Editing a minibinder against pyruvate carboxylase 1

The target is the biotinyl-binding domain of pyruvate carboxylase 1 from Caenorhabditis elegans.

Target sequence: RALPGVRGHIGAPMPGDVLELKIKEGDKVTKKQPLFVLSAMKMEMVIDSPIAGTVKAIHAPQGTKCSAGDLVVEVE

The site spans strands and loops. Target residues P13, M14, M41, M43 and M45 form a nonpolar patch, accompanied by charged R7, K32 and D48. The 83-residue minibinder meets it mainly through helices 3 and 5.

Starting binder: SDALERELLERLSDEGMSEAERRAVLDEAGRRVKGGPAEFEELKESALALVEHMLADPDDRSDRKHRAFFRRLVRKMADLVNQ

Folding the sequences together gives this model.
Amino acid sequence: RALPGVRGHIGAPMPGDVLELKIKEGDKVTKKQPLFVLSAMKMEMVIDSPIAGTVKAIHAPQGTKCSAGDLVVEVE
Amino acid sequence: SDALERELLERLSDEGMSEAERRAVLDEAGRRVKGGPAEFEELKESALALVEHMLADPDDRSDRKHRAFFRRLVRKMADLVNQ
Repeated sequence: RALPGVRGHIGAPMPGDVLELKIKEGDKVTKKQPLFVLSAMKMEMVIDSPIAGTVKAIHAPQGTKCSAGDLVVEVE
Repeated sequence: SDALERELLERLSDEGMSEAERRAVLDEAGRRVKGGPAEFEELKESALALVEHMLADPDDRSDRKHRAFFRRLVRKMADLVNQ
């Protein structure tokens, strides 16, 4: 669901579960700030924001099972 | 000693290779797995998805966390083949 080329659409880079959200809607974030932790293949990957901005929406809350490309966090 | 891991990293990182070609490389390696074929298939799908994600965006392509995670997936697959 993350649209190609939309920098504020932060999706799951591979299949996995959203283990932890490090932000909430309305938070101001900086470039490279950790947003969430994806659990995949019994390993964890921290996903960072590619841009500075404000968290507009959380589409995949903690515990959500994601496919690759599913939109997790929207920053604007 | 880690020749298979190195080979897989080189071939899967080739930007000129199509998704189908990367899948074929991993399918061939998977046919050599003696124990843990289901684990290999999960690793394969995760690695294919991650490399496509990385190739779609220059920032993700160069990102150290993405690259390190990809190497871990490839190493795990190589270990399953070599056991």

Every structure and outcome here is a model's prediction, untested by experiment. Each round edits the incumbent, the best binder so far.

1. Q: Binder A24, in helix 2, has no lasting target contact. Is A24R a gain-of-affinity edit? A: No, predicted affinity is essentially unchanged, and the incumbent stays. Arginine also finds no partner, probably because it lies away from the interface.

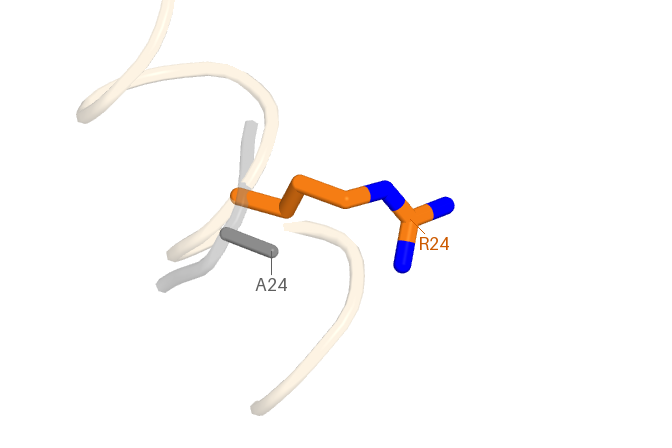
A24R, with no target residue near enough to draw; close-ups show old side chains in gray, new ones in orange and target residues in blue. Dashes in these pictures mark polar contacts in a single prediction; the text follows the consensus of the predictions, so the two can differ.

2. Q: Binder H53, in helix 3, rests against target P13. What is your verdict on H53A: help, hindrance or neither? A: A predicted hindrance, so it is dropped. Alanine still touches P13, but binder L73 loses target M43 as other contacts form. A methyl group probably covers proline less well than a ring does.

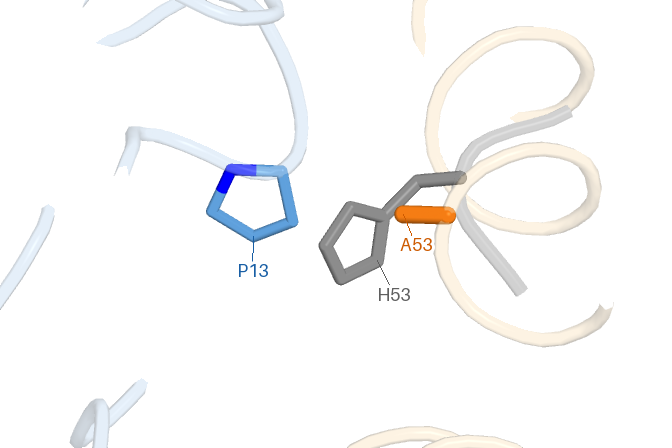
H53A beside target P13.

3. Q: Binder H53 touches target P13; in helix 5, F69 touches target M14, M43 and M45, and K76 touches M43. Do H53Y, F69L and K76F together compromise binding? A: Yes, severely in the prediction, and the incumbent stays. Tyrosine adds target M45 and I47, phenylalanine keeps M43, and leucine trades M14 for E44. Binder L50 also leaves M14, so poorer coverage there may matter, though no edit is isolated.

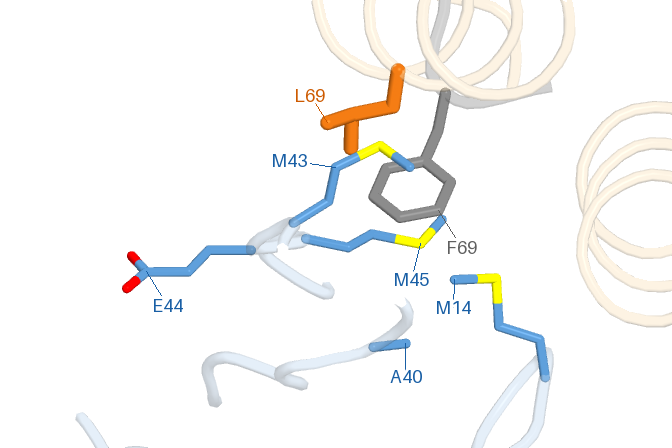
F69L with target M14, A40, M43, E44 and M45.

4. Q: Binder E42 (helix 3) touches target M41, D57 (a loop) pairs with target R7, and R72 (helix 5) touches target M43. What is the net effect of E42L, D57L and R72I? A: A net loss in predicted binding, so none is kept. L42 and I72 retain their methionines, but uncharged L57 loses R7, and binder D63 parts from target K32. The missing salt bridges may contribute.

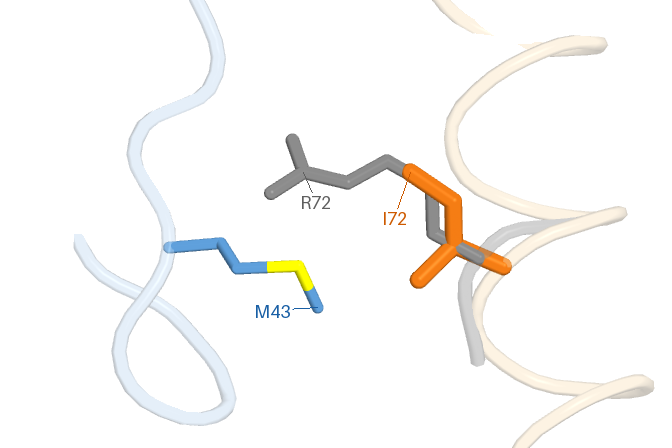
R72I beside target M43.

5. Q: Binder D59, in helix 4, forms a salt bridge with target R7. Does D59Q tend to improve or spoil binding? A: It seems to do neither in the model, and the incumbent stays. Glutamine hydrogen-bonds to R7, while binder D57 and D63 lose their salt bridges. These charge pairs may be worth little, as is common near water.

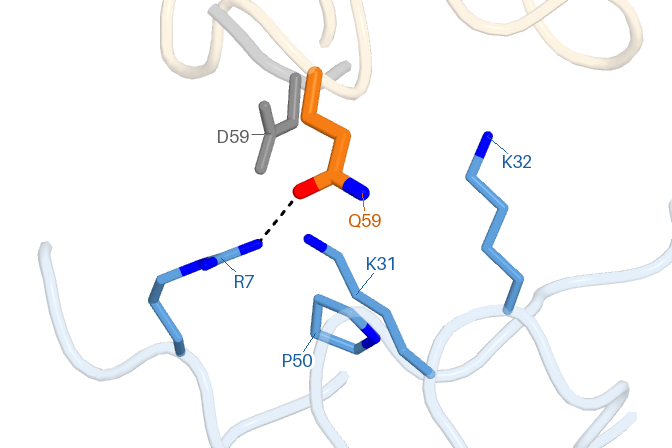
D59Q with target R7, K31, K32 and P50.

6. Q: Binder H53 and R72 lie against target P13 and M43, respectively. How would you tag H53Y with R72M: better, worse or tie? A: Worse, as computed, and both are dropped. Each keeps its partner, but the salt bridges of binder D57, D59 and D63 disappear, and D60 takes up target R7. The bulkier tyrosine may shift the binder, though the edits cannot be separated.

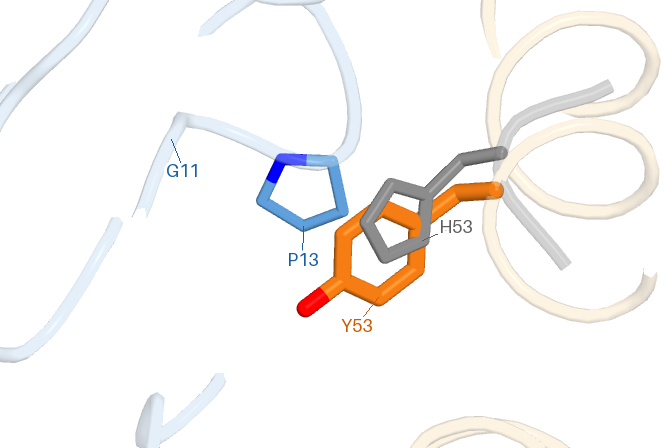
H53Y with target G11 and P13.

7. Q: Binder H53 touches target P13, and K65, in helix 5, pairs with target D48. Does H53A with K65R gain affinity? A: No, predicted affinity falls, and the incumbent stays. Alanine keeps P13; arginine keeps D48 and adds target V46. Since H53A loses alone, it is the likelier cause.

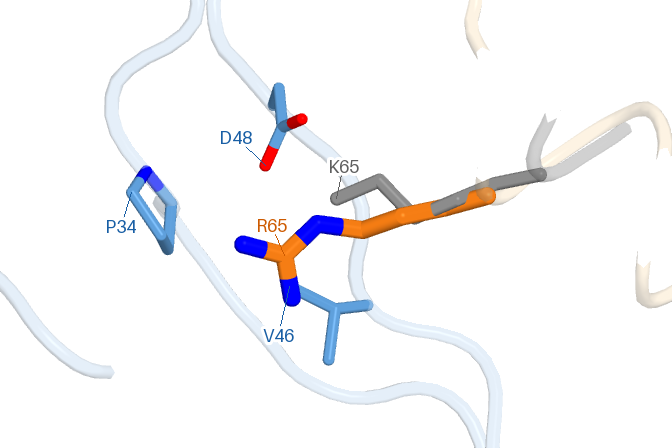
K65R with target P34, V46 and D48.

8. Q: Binder F69 spans target M14, M43 and M45, and binder R72 touches M43. Are F69I and R72I a help, a hindrance or neither? A: A large predicted hindrance, so both are dropped. I72 keeps M43, but I69 loses M14, as does binder A49. Isoleucine, like leucine, may be too short to span the patch from position 69.

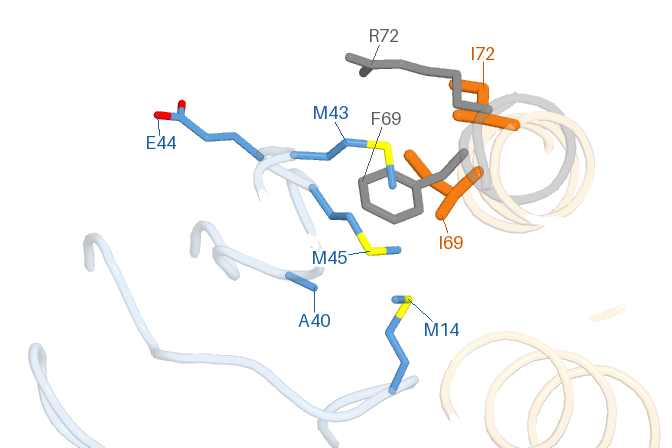
F69I and R72I with target M14, A40, M43, E44 and M45.

9. Q: In binder helix 3, E39 grazes target M41, L50 meets target M14, and H53 meets target P13. Do E39V, L50W and H53M compromise binding? A: Yes, predicted binding suffers greatly, and the incumbent stays. The binder cannot be placed reliably, so contacts offer no explanation. Crowding by tryptophan is one possibility.

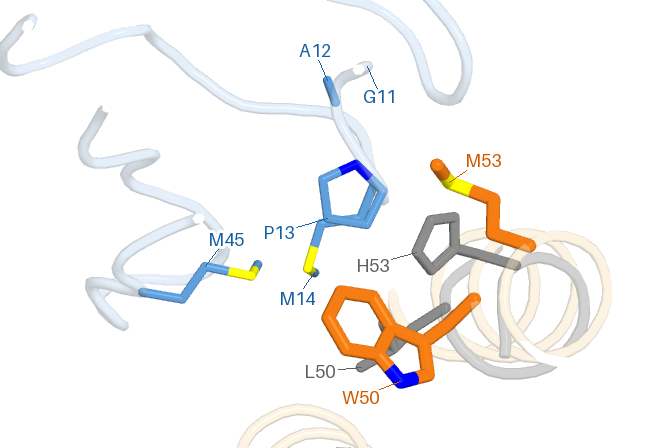
L50W and H53M with target G11, A12, P13, M14 and M45.

10. Q: Binder E42 and L43, in helix 3, both touch target M41. What is the net effect of E42V with L43V? A: A net loss in modelled binding, and neither is kept. Both valines reach M41, but binder L50 loses target M14, and binder L73 and K76 lose target M43. Short, beta-branched valine suits helices poorly and may alter how this one sits.

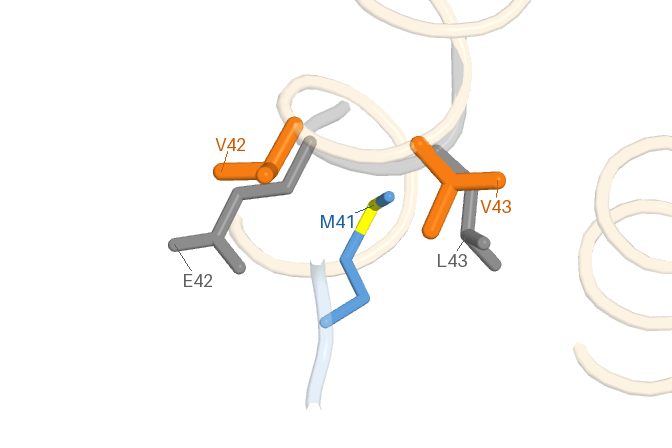
E42V and L43V beside target M41.

11. Q: Binder L50 lies against target M14. Would you expect L50K to improve or spoil binding? A: It spoils predicted binding badly and is dropped. No trustworthy bound arrangement emerges. Burying a charge against this nonpolar patch is probably costly.

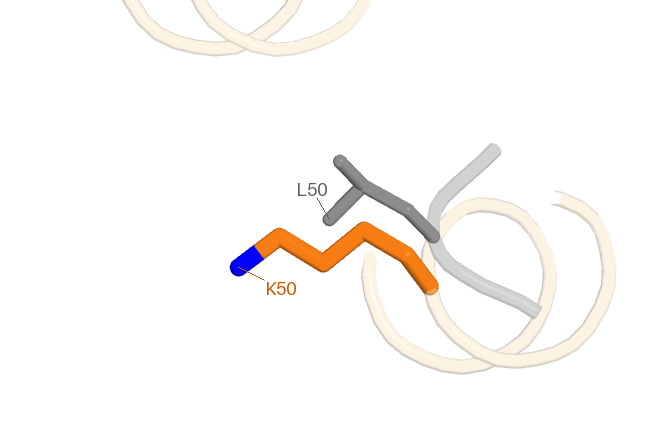
L50K, with the old binder laid onto the new pose and no target residue near enough to draw.

12. Q: Binder E19, in helix 2, has no lasting target contact, while H66, in helix 5, touches target M45. Is E19A with H66Y better, worse or a tie? A: Slightly better in the prediction, and it becomes the incumbent. A19 stays out of contact, while tyrosine keeps M45 and adds target P13. Binder K65 gains M45 and a hydrogen bond to the target V46 backbone, though binder D57 loses target R7. The larger ring plausibly helps, but it is not tested alone.

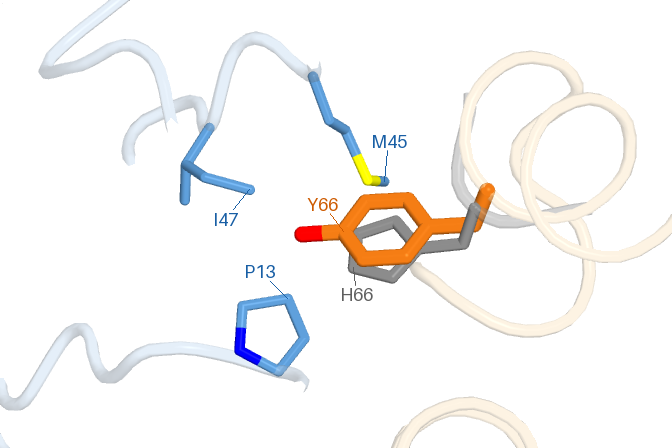
H66Y with target P13, M45 and I47.

13. Q: Binder S46, in helix 3, only brushes target M14, P15 and M41. Is S46T a gain-of-affinity edit? A: Yes, predicted affinity improves, and the edit is carried forward. Threonine settles against M14 and M41, and binder F69 gains target A40. The added methyl group probably fills a gap between the methionines.

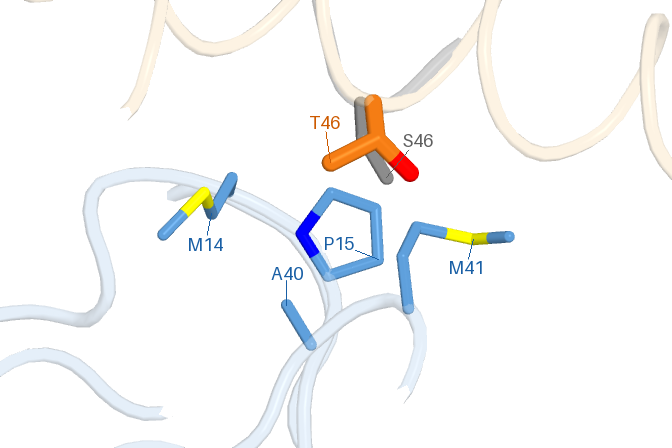
S46T with target M14, P15, A40 and M41.

14. Q: Binder R72 leans on target M43. What is your verdict on R72A: help, hindrance or neither? A: Neither, really, as computed, so the incumbent stays. Alanine still touches M43, although binder D59 loses target R7 and binder K65 loses target M45. Arginine's length and charge appear dispensable here.

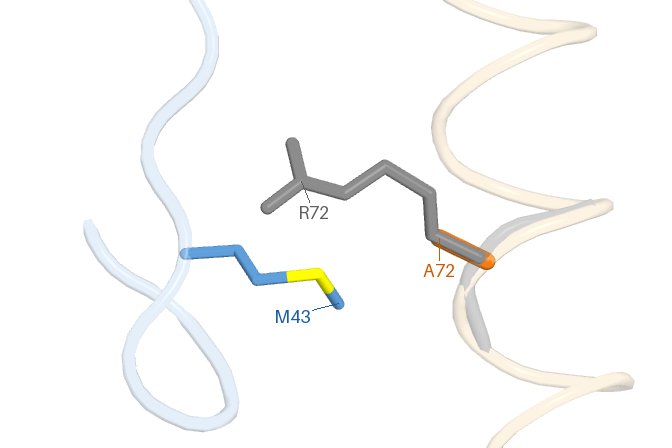
R72A beside target M43.

15. Q: Binder D2 (a loop) and S62 (helix 4) lack lasting target contacts, while F69 now touches target M14, A40, M43, E44 and M45. Do D2S, S62A and F69M compromise binding? A: They don't; they strengthen predicted binding and join the incumbent. S2 and A62 remain out of contact, and methionine keeps M14, M43 and M45. Binder K65 loses M45 and nears the like charge of target K32, so the contacts do not explain the gain. Flexible methionine may fit more comfortably while still reaching M14, but the other edits could contribute.

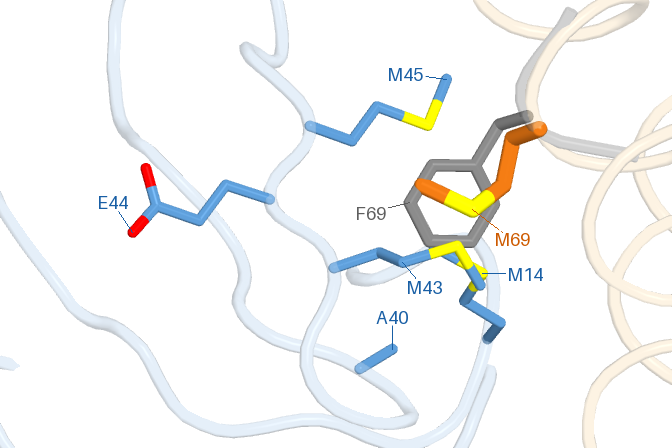
F69M with target M14, A40, M43, E44 and M45.

16. Q: Binder A49, in helix 3, sits against target M14. What is the net effect of A49R? A: A net loss in predicted binding, so it is dropped. Arginine leaves M14 for target P15 and A68, and binder K65 loses its packing against target V46. The space beside M14 probably suits a small side chain.

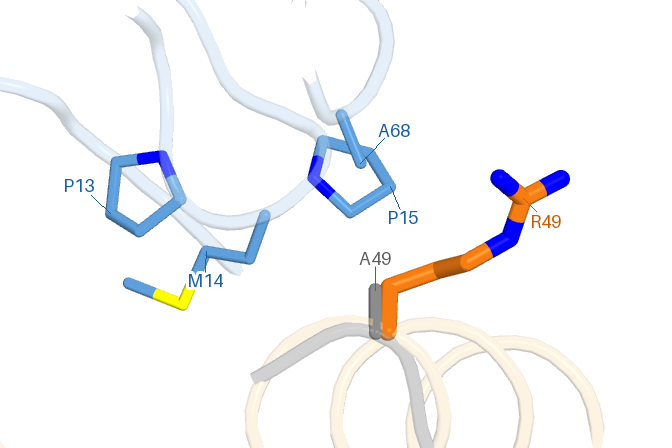
A49R with target P13, M14, P15 and A68.

The best design comes from round 15 and carries D2S, E19A, S46T, S62A, H66Y and F69M. It is predicted to be far better than the start, with a confidently modelled interface.

Final binder: SSALERELLERLSDEGMSAAERRAVLDEAGRRVKGGPAEFEELKETALALVEHMLADPDDRADRKYRAMFRRLVRKMADLVNQ

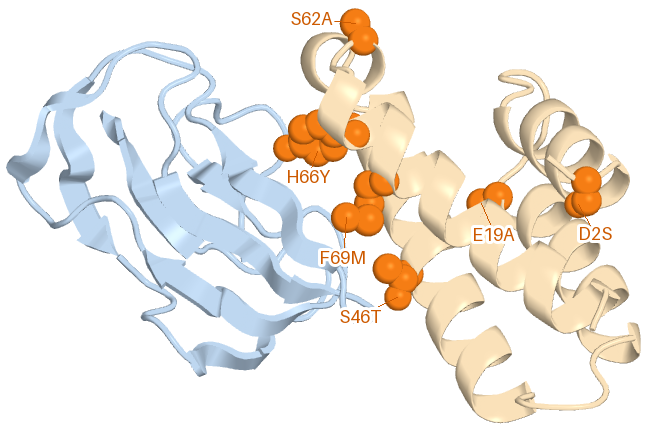
The final complex, with the target pale blue, the binder pale orange and side chains changed from the start as orange spheres.

What does this target want? The predictions favor close nonpolar coverage of its methionines and P13. On binder helix 3, that means threonine at 46 between target M14 and M41, small alanine at 49 and leucine at 50 against M14, and histidine at 53 against P13. On helix 5, they favor tyrosine at 66 and a side chain at 69 that spans target M14, M43 and M45, as methionine does, though both lessons come from combined edits. Binder R72 and the charge on D59 appear to matter less.

The predictions argue against lysine at binder position 50, arginine at 49 and alanine at 53. Less certainly, since other edits accompany them, they also disfavor tryptophan at 50, tyrosine at 53, valines at 42 and 43, and leucine or isoleucine at 69.